The target is an M67 family metallopeptidase from Acidimicrobiales. Its binding site combines helices, strands and loops, with a hydrophobic patch flanked by charged side chains.

Target sequence: MLHLDPAARDLLVAHALGGYPDEACGLLGGRVLEGLDPDGLPRATVEAFVPTRNHDASSRTYTIGPEGFLAADRQLDPLGLDQVGVAHSHTHSEAWPSETDVDKADNPLLEGWHYVIVSLRDPSPVLRSFLLAGRRVREEEVVLGRSGA

The binder is a 69-residue minibinder that meets this site with two helices.

Starting sequence: MTKLEELKELKKILKEAADLFSELAQSTNDEEMKREYYDYAIDMAILRYQVVRMIKEEEEKEEEEEEEQ

Backbone model:
Amino acid sequence: MLHLDPAARDLLVAHALGGYPDEACGLLGGRVLEGLDPDGLPRATVEAFVPTRNHDASSRTYTIGPEGFLAADRQLDPLGLDQVGVAHSHTHSEAWPSETDVDKADNPLLEGWHYVIVSLRDPSPVLRSFLLAGRRVREEEVVLGRSGA
Amino acid sequence: MTKLEELKELKKILKEAADLFSELAQSTNDEEMKREYYDYAIDMAILRYQVVRMIKEEEEKEEEEEEEQ
Repeated sequence: MLHLDPAARDLLVAHALGGYPDEACGLLGGRVLEGLDPDGLPRATVEAFVPTRNHDASSRTYTIGPEGFLAADRQLDPLGLDQVGVAHSHTHSEAWPSETDVDKADNPLLEGWHYVIVSLRDPSPVLRSFLLAGRRVREEEVVLGRSGA
Repeated sequence: MTKLEELKELKKILKEAADLFSELAQSTNDEEMKREYYDYAIDMAILRYQVVRMIKEEEEKEEEEEEEQ
């Protein structure tokens, strides 16, 4: 379950729109919450979104370069936030992880990361969130509202 | 030092290590070594996320032990 701050959501959607027709990406800053949601999935807040450049410059793929990744991570530190996941946009497909997205998430060090996808295929952006551990696609509930309040 | 205190220290150490490897990468002229230093910095930053999960798990265990006492 992901508790998404409306300000972070708005910045993410604006960044996705600004990157069109290329995929946009960035890091999710928040807090790991205790326990599991009713579906047995990890819980977190998203209190910040840190835009990053898509090094692929592609409408089909994205890559966050090392400088952008580390700079985004440093921006979270004074906020007292941890990286809890990553977000990217799909410009021509639904908000669902591709095989490439699942391959990128197939890393034991990223177990429990939250993957937010914003689809710009339709006139209104569609935002969904997933857990991809073990190459299994598990969609999680996104709750809009102030985190930790 | 408790296990929780050790994990919190480890989180801090990984943050500092990531920053140091990033500084090494920025000061390195050899492109292959620069890439390697950035790769190490990213690995430290990502590993820090697993330590955050371990901290949360340890906090839950301590809460359960307190309730059983």

The structures here are computed rather than measured, so read every binding effect as a prediction. Each candidate makes replacements in the template, meaning the best design so far, and is compared with it.

Q: After K15Y and I42L, how well does the binder bind?

A: Probably far less well than before. In the template, K15 on the first helix rests against target D77, and I42 on the second meets target P66, F69 and L70. The candidate has no reliable docked arrangement, and neither replacement can be singled out as the cause.

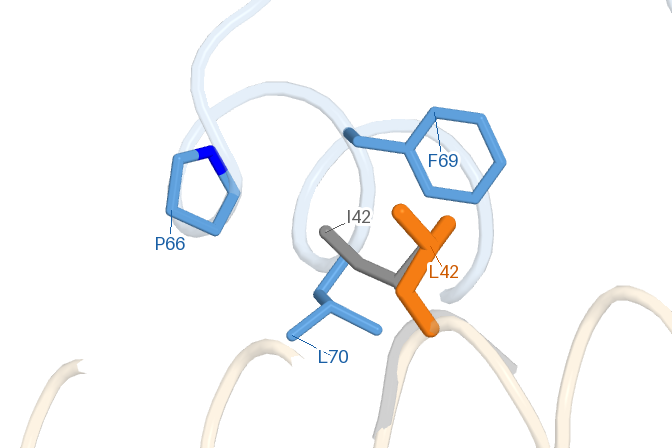
I42L overlaid on the template's pose, with the old side chain gray, the new one orange, and target P66, F69 and L70 blue. Dashes in these pictures mark polar contacts in a single prediction; some don't hold up in repeat predictions, and the text doesn't count them.

Q: Would S22H leave the binder worse at binding the target, or better?

A: Worse, by prediction. On the first helix, histidine keeps serine's hydrogen bond to target R74 and adds contact with target L70, while binder E60 loses touch with target E34. These changes do not clearly explain the decline.

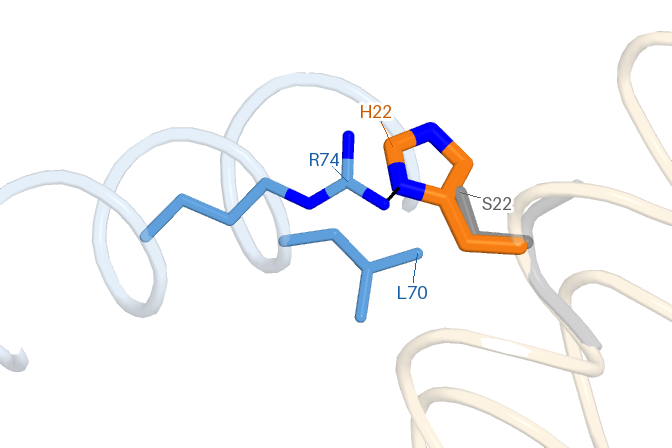
S22H beside target L70 and R74.

Q: What happens to binding when A41K and E60A go in?

A: Predicted binding drops sharply, and the binder cannot be placed with confidence. On the second helix, A41 lies against target L70, where a long, charged lysine may fit poorly. E60 also touches target E34 and hydrogen-bonds to the backbone of target G35, so either replacement could matter.

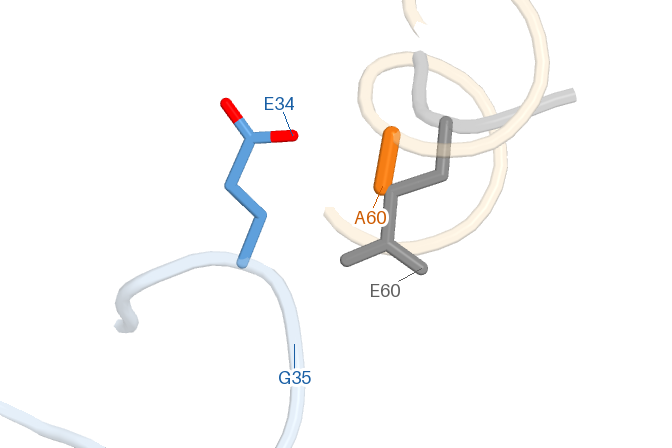
E60A overlaid on the template's pose, near target E34 and G35.

Q: Suppose Q50N and E60H are introduced. What happens to binding?

A: It probably weakens greatly, with no dependable bound structure. Q50, on the second helix, hydrogen-bonds to the target's loop backbone at L109 and E111. The shorter asparagine may not reach, though its effect cannot be separated from that of histidine beside target E34.

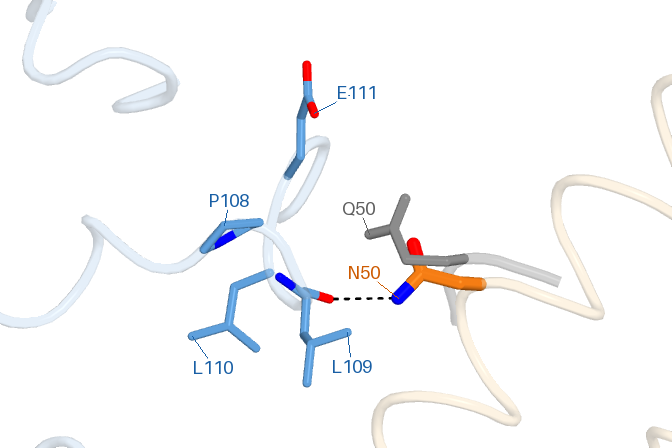
Q50N with target P108, L109, L110 and E111.

Q: Following K15E and E60D, how does the candidate compare with the template?

A: It is predicted to bind far worse, and its placement is uncertain. K15E puts a negative charge where lysine meets target D77, which suggests repulsion. E60D shortens the side chain that reaches the backbone of target G35 and may contribute too.

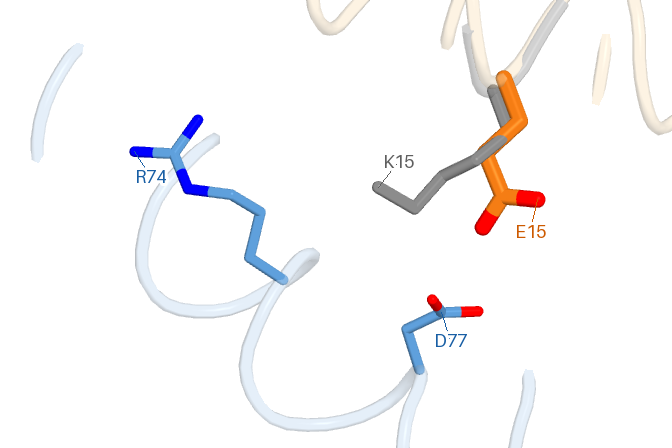
K15E overlaid on the template's pose, near target R74 and D77.

Q: Does K56E weaken the interaction?

A: Yes, the modelled interaction weakens greatly. K56, on the second helix, lies along target V32, L33 and E34. Reversing its charge plausibly repels that target glutamate, although there is no trustworthy complex to confirm this.

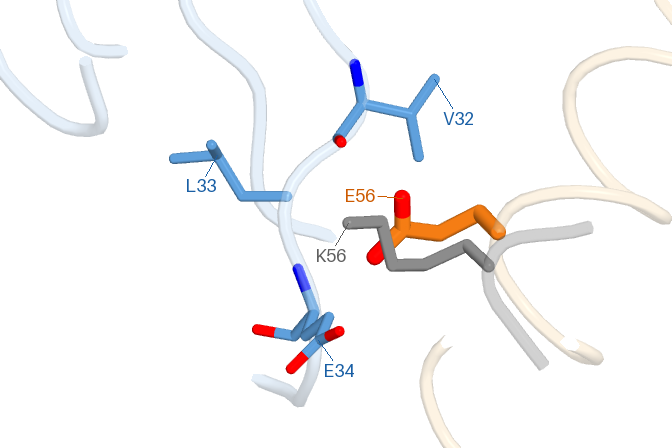
K56E with target V32, L33 and E34.

Q: After D19M and L47M, how well does the binder bind?

A: Probably less well than before. D19 on the first helix only grazes target R74, as L47 on the second does target L109. Such light contacts do not explain the loss, and the methionines cannot be located reliably against the target.

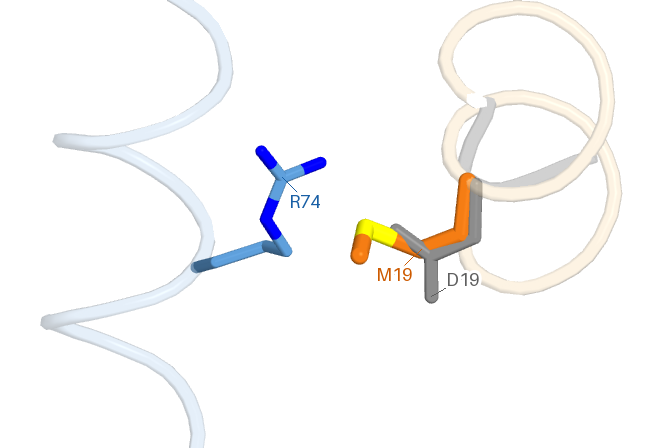
D19M overlaid on the template's pose, near target R74.

Q: With A41T, would the binder be worse at binding the target, or better?

A: Much worse, according to the prediction, and no convincing arrangement emerges. Threonine adds a branch and a hydroxyl where alanine's methyl group meets target L70. This spot appears to suit a small, nonpolar side chain.

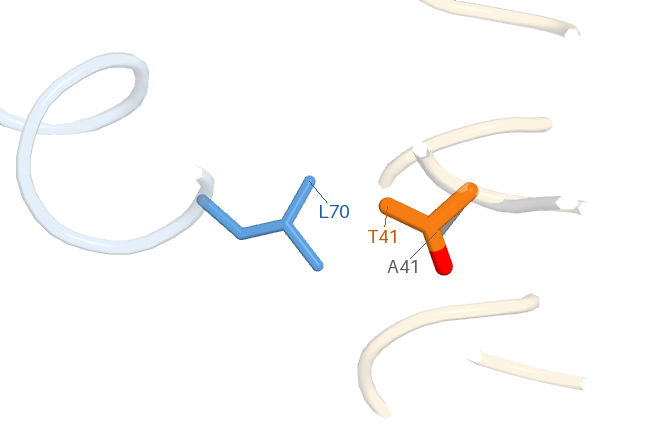
A41T overlaid on the template's pose, near target L70.

Q: With A41S and Q50E in place, what happens to binding?

A: Computed binding falls steeply, leaving the docking unresolved. Serine brings a polar group to the hydrophobic target L70. Glutamate lacks the amide hydrogens that glutamine can donate to the backbone of target L109 and E111. Either mismatch could be responsible.

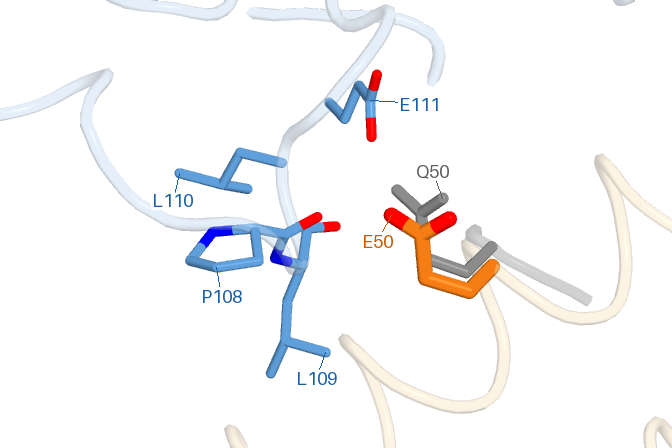
Q50E overlaid on the template's pose, near target P108, L109, L110 and E111.

Q: Suppose Y49F is introduced. What happens to binding?

A: It is predicted to improve. On the second helix, tyrosine contacts target Q83, V84, G112 and W113 and hydrogen-bonds to the G112 backbone. Phenylalanine gives up that bond and the Q83 contact but keeps the rest. Burying the hydroxyl may cost more than its bond repays. This candidate becomes the template.

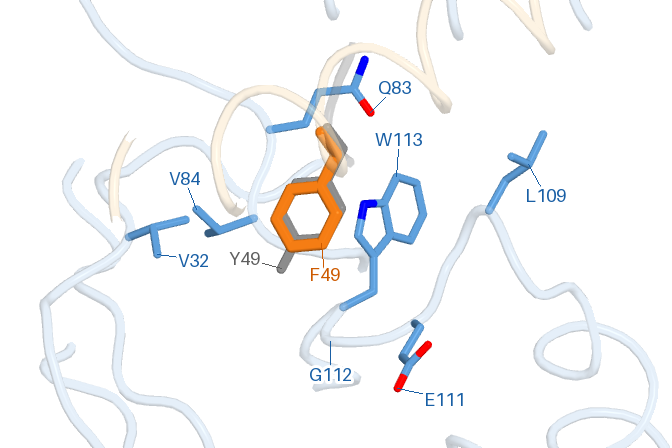
Y49F among target V32, Q83, V84, G112 and W113.

Q: Following Y38N and E60K, how does the candidate compare with the template?

A: It is expected to bind far worse. Y38, on the second helix, covers target P66, E67 and L70 and hydrogen-bonds to E67, whereas asparagine reaches only P66. K60 removes a like-charge pairing with target E34 but loses the bond to target G35. The template's salt bridge from binder D19 to target R74 also disappears. Lost aromatic packing is a plausible cause, though it is not tested alone.

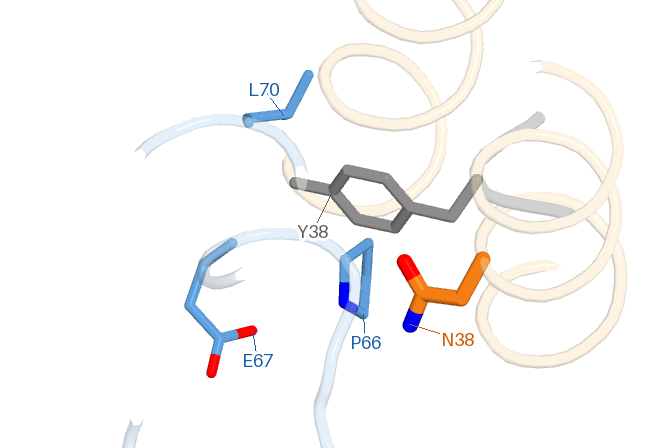
Y38N with target P66, E67 and L70.

Q: Does R48K weaken the interaction?

A: Yes, the predicted interaction weakens. Both side chains form a salt bridge from the second helix to target D73, so the contacts leave the difference unexplained.

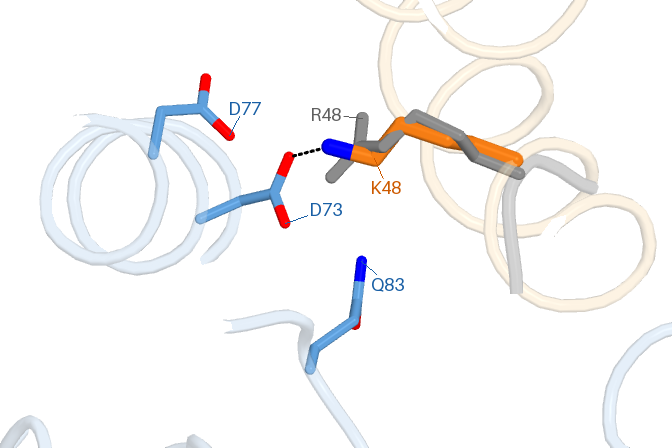
R48K with target D73, D77 and Q83.

Q: After L47H, how well does the binder bind?

A: Probably far less well, with no credible bound position. Leucine only brushes target L109, too lightly to account for so large an effect. The more polar histidine may suit that hydrophobic neighbour poorly, or may unsettle the binder's own helices.

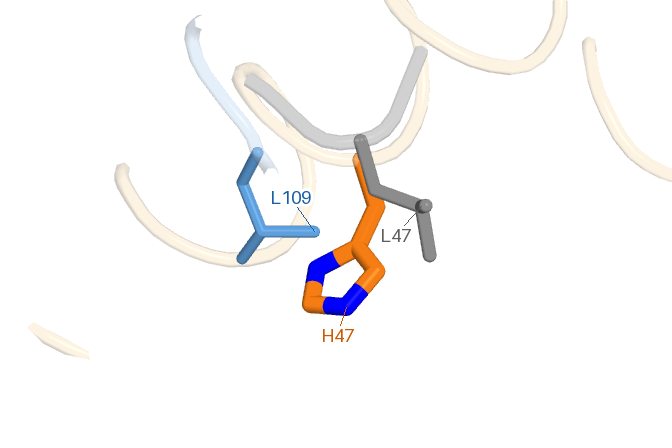
L47H beside target L109.

Q: Would D19W and I42V together leave the binder worse at binding the target, or better?

A: Better, by prediction. Tryptophan trades aspartate's salt bridge with target R74 for packing against it, a common partnership between aromatic rings and arginine, while binder E23 gains a bridge to R74. The smaller V42 still meets target P66, F69 and L70. Elsewhere, binder F49 gains target V32, Y38 loses its bond to target E67, and K56 loses target L33 and E34. Neither replacement earns the credit alone, and both join Y49F in the template.

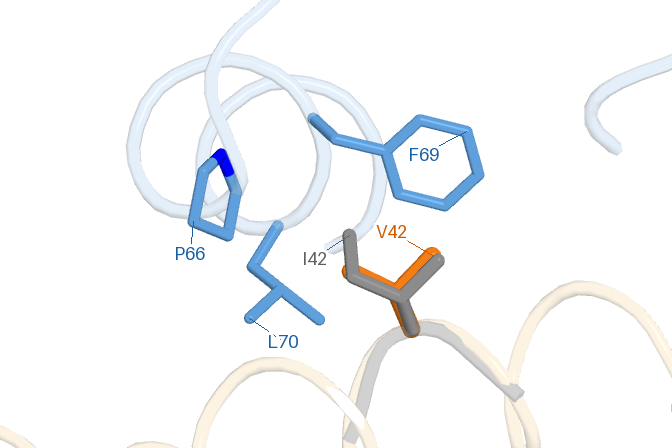
I42V with target P66, F69 and L70.

Q: What happens to binding when E23D and I46L go in?

A: Predicted binding increases. On the first helix, D23 preserves the salt bridge to target R74. On the second, L46 keeps target F69, L109 and L110 and also reaches W113, so leucine's shape may fill this patch better. Binder S22 gains contact with target L70 as V42 loses it, and binder D43 now meets target L109. The replacements are tested only as a pair, and both enter the template.

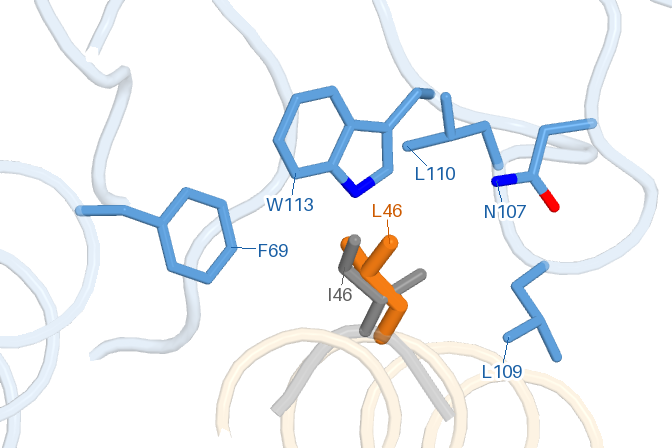
I46L among target F69, L109, L110 and W113.

Q: Suppose Q50R and E63R are introduced. What happens to binding?

A: It probably weakens. Near the end of the second helix, R63 turns a like-charge pairing with target E34 into a salt bridge. However, R50 loses the backbone bonds to target L109 and E111 and scarcely reaches L109. Binder D43, L46 and F49 also lose target L109, W113 and V32, respectively. These central losses seem to outweigh the gain at the edge.

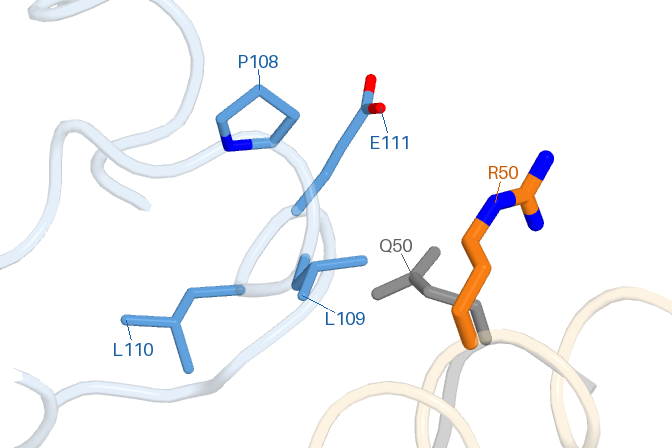
Q50R with target P108, L109, L110 and E111.

Q: Following V52R and E63D, how does the candidate compare with the template?

A: It is modelled as binding worse. On the second helix, R52 keeps valine's contacts with target V32 and D82 and adds a salt bridge to D82. D63, like glutamate, leaves a negative charge near target E34. The contacts give no clear reason for the decline, but they show that an added salt bridge guarantees nothing.

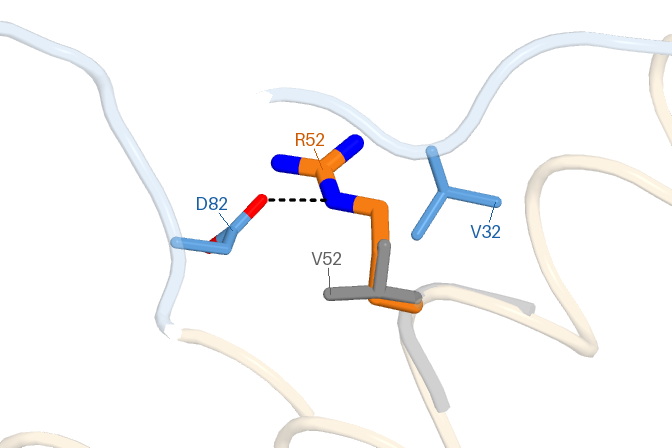
V52R with target V32 and D82.

Q: Do K11R and R48K together weaken the interaction?

A: No, the predicted interaction is essentially unaffected. Position 11, on the first helix, still bridges to target D82, and position 48 to target D73, while binder E59 comes near the like-charged target E34. R48K alone is unfavorable in an earlier template, so either R11 or the intervening replacements may offset it. The template stays as it is.

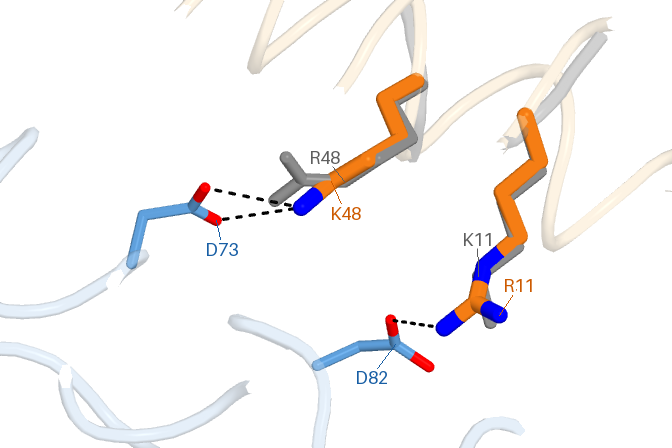
K11R and R48K with target D73 and D82.

The best design overall carries D19W, E23D, I42V, I46L and Y49F. It is predicted to bind far better than the starting design, and its interface is modelled with confidence.

Final sequence: MTKLEELKELKKILKEAAWLFSDLAQSTNDEEMKREYYDYAVDMALLRFQVVRMIKEEEEKEEEEEEEQ

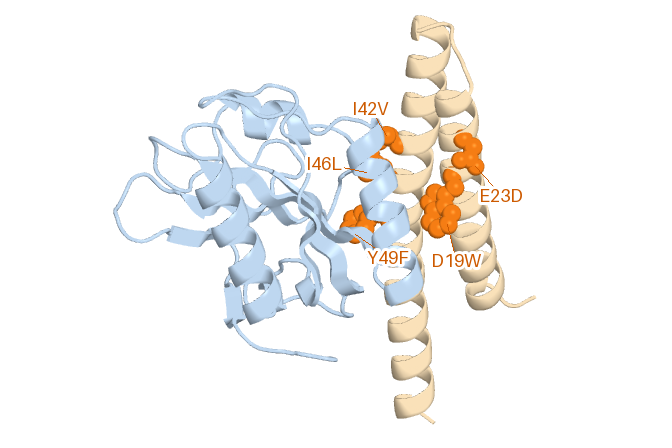
The final complex, with the target pale blue, the binder pale orange, and side chains that differ from the start as orange spheres.

Against this target, the predictions favor a hydrophobic face on the binder's second helix. That means tyrosine at 38 and alanine at 41 against target L70, valine at 42 and leucine at 46 against target F69, phenylalanine at 49 against target V84 and W113, and valine at 52 against target V32. Leucine is preferred at 47, beside target L109. Binder Q50 and R53 supply hydrogen bonds to the target's loop backbone, and every candidate that replaces Q50 fares worse, though always with a second replacement present.

Around this face, the predictions favor complementary charges: binder K11, K15 and R48 opposite target D82, D77 and D73, and an acid at 23, accompanied by tryptophan at 19, opposite target R74. They argue against polar side chains at 41, histidine at 22 or 47, and glutamate in place of K56. Paired replacements also suggest caution about shrinking Y38, altering K15 or E60, or gaining a peripheral salt bridge at the expense of central packing and backbone bonds.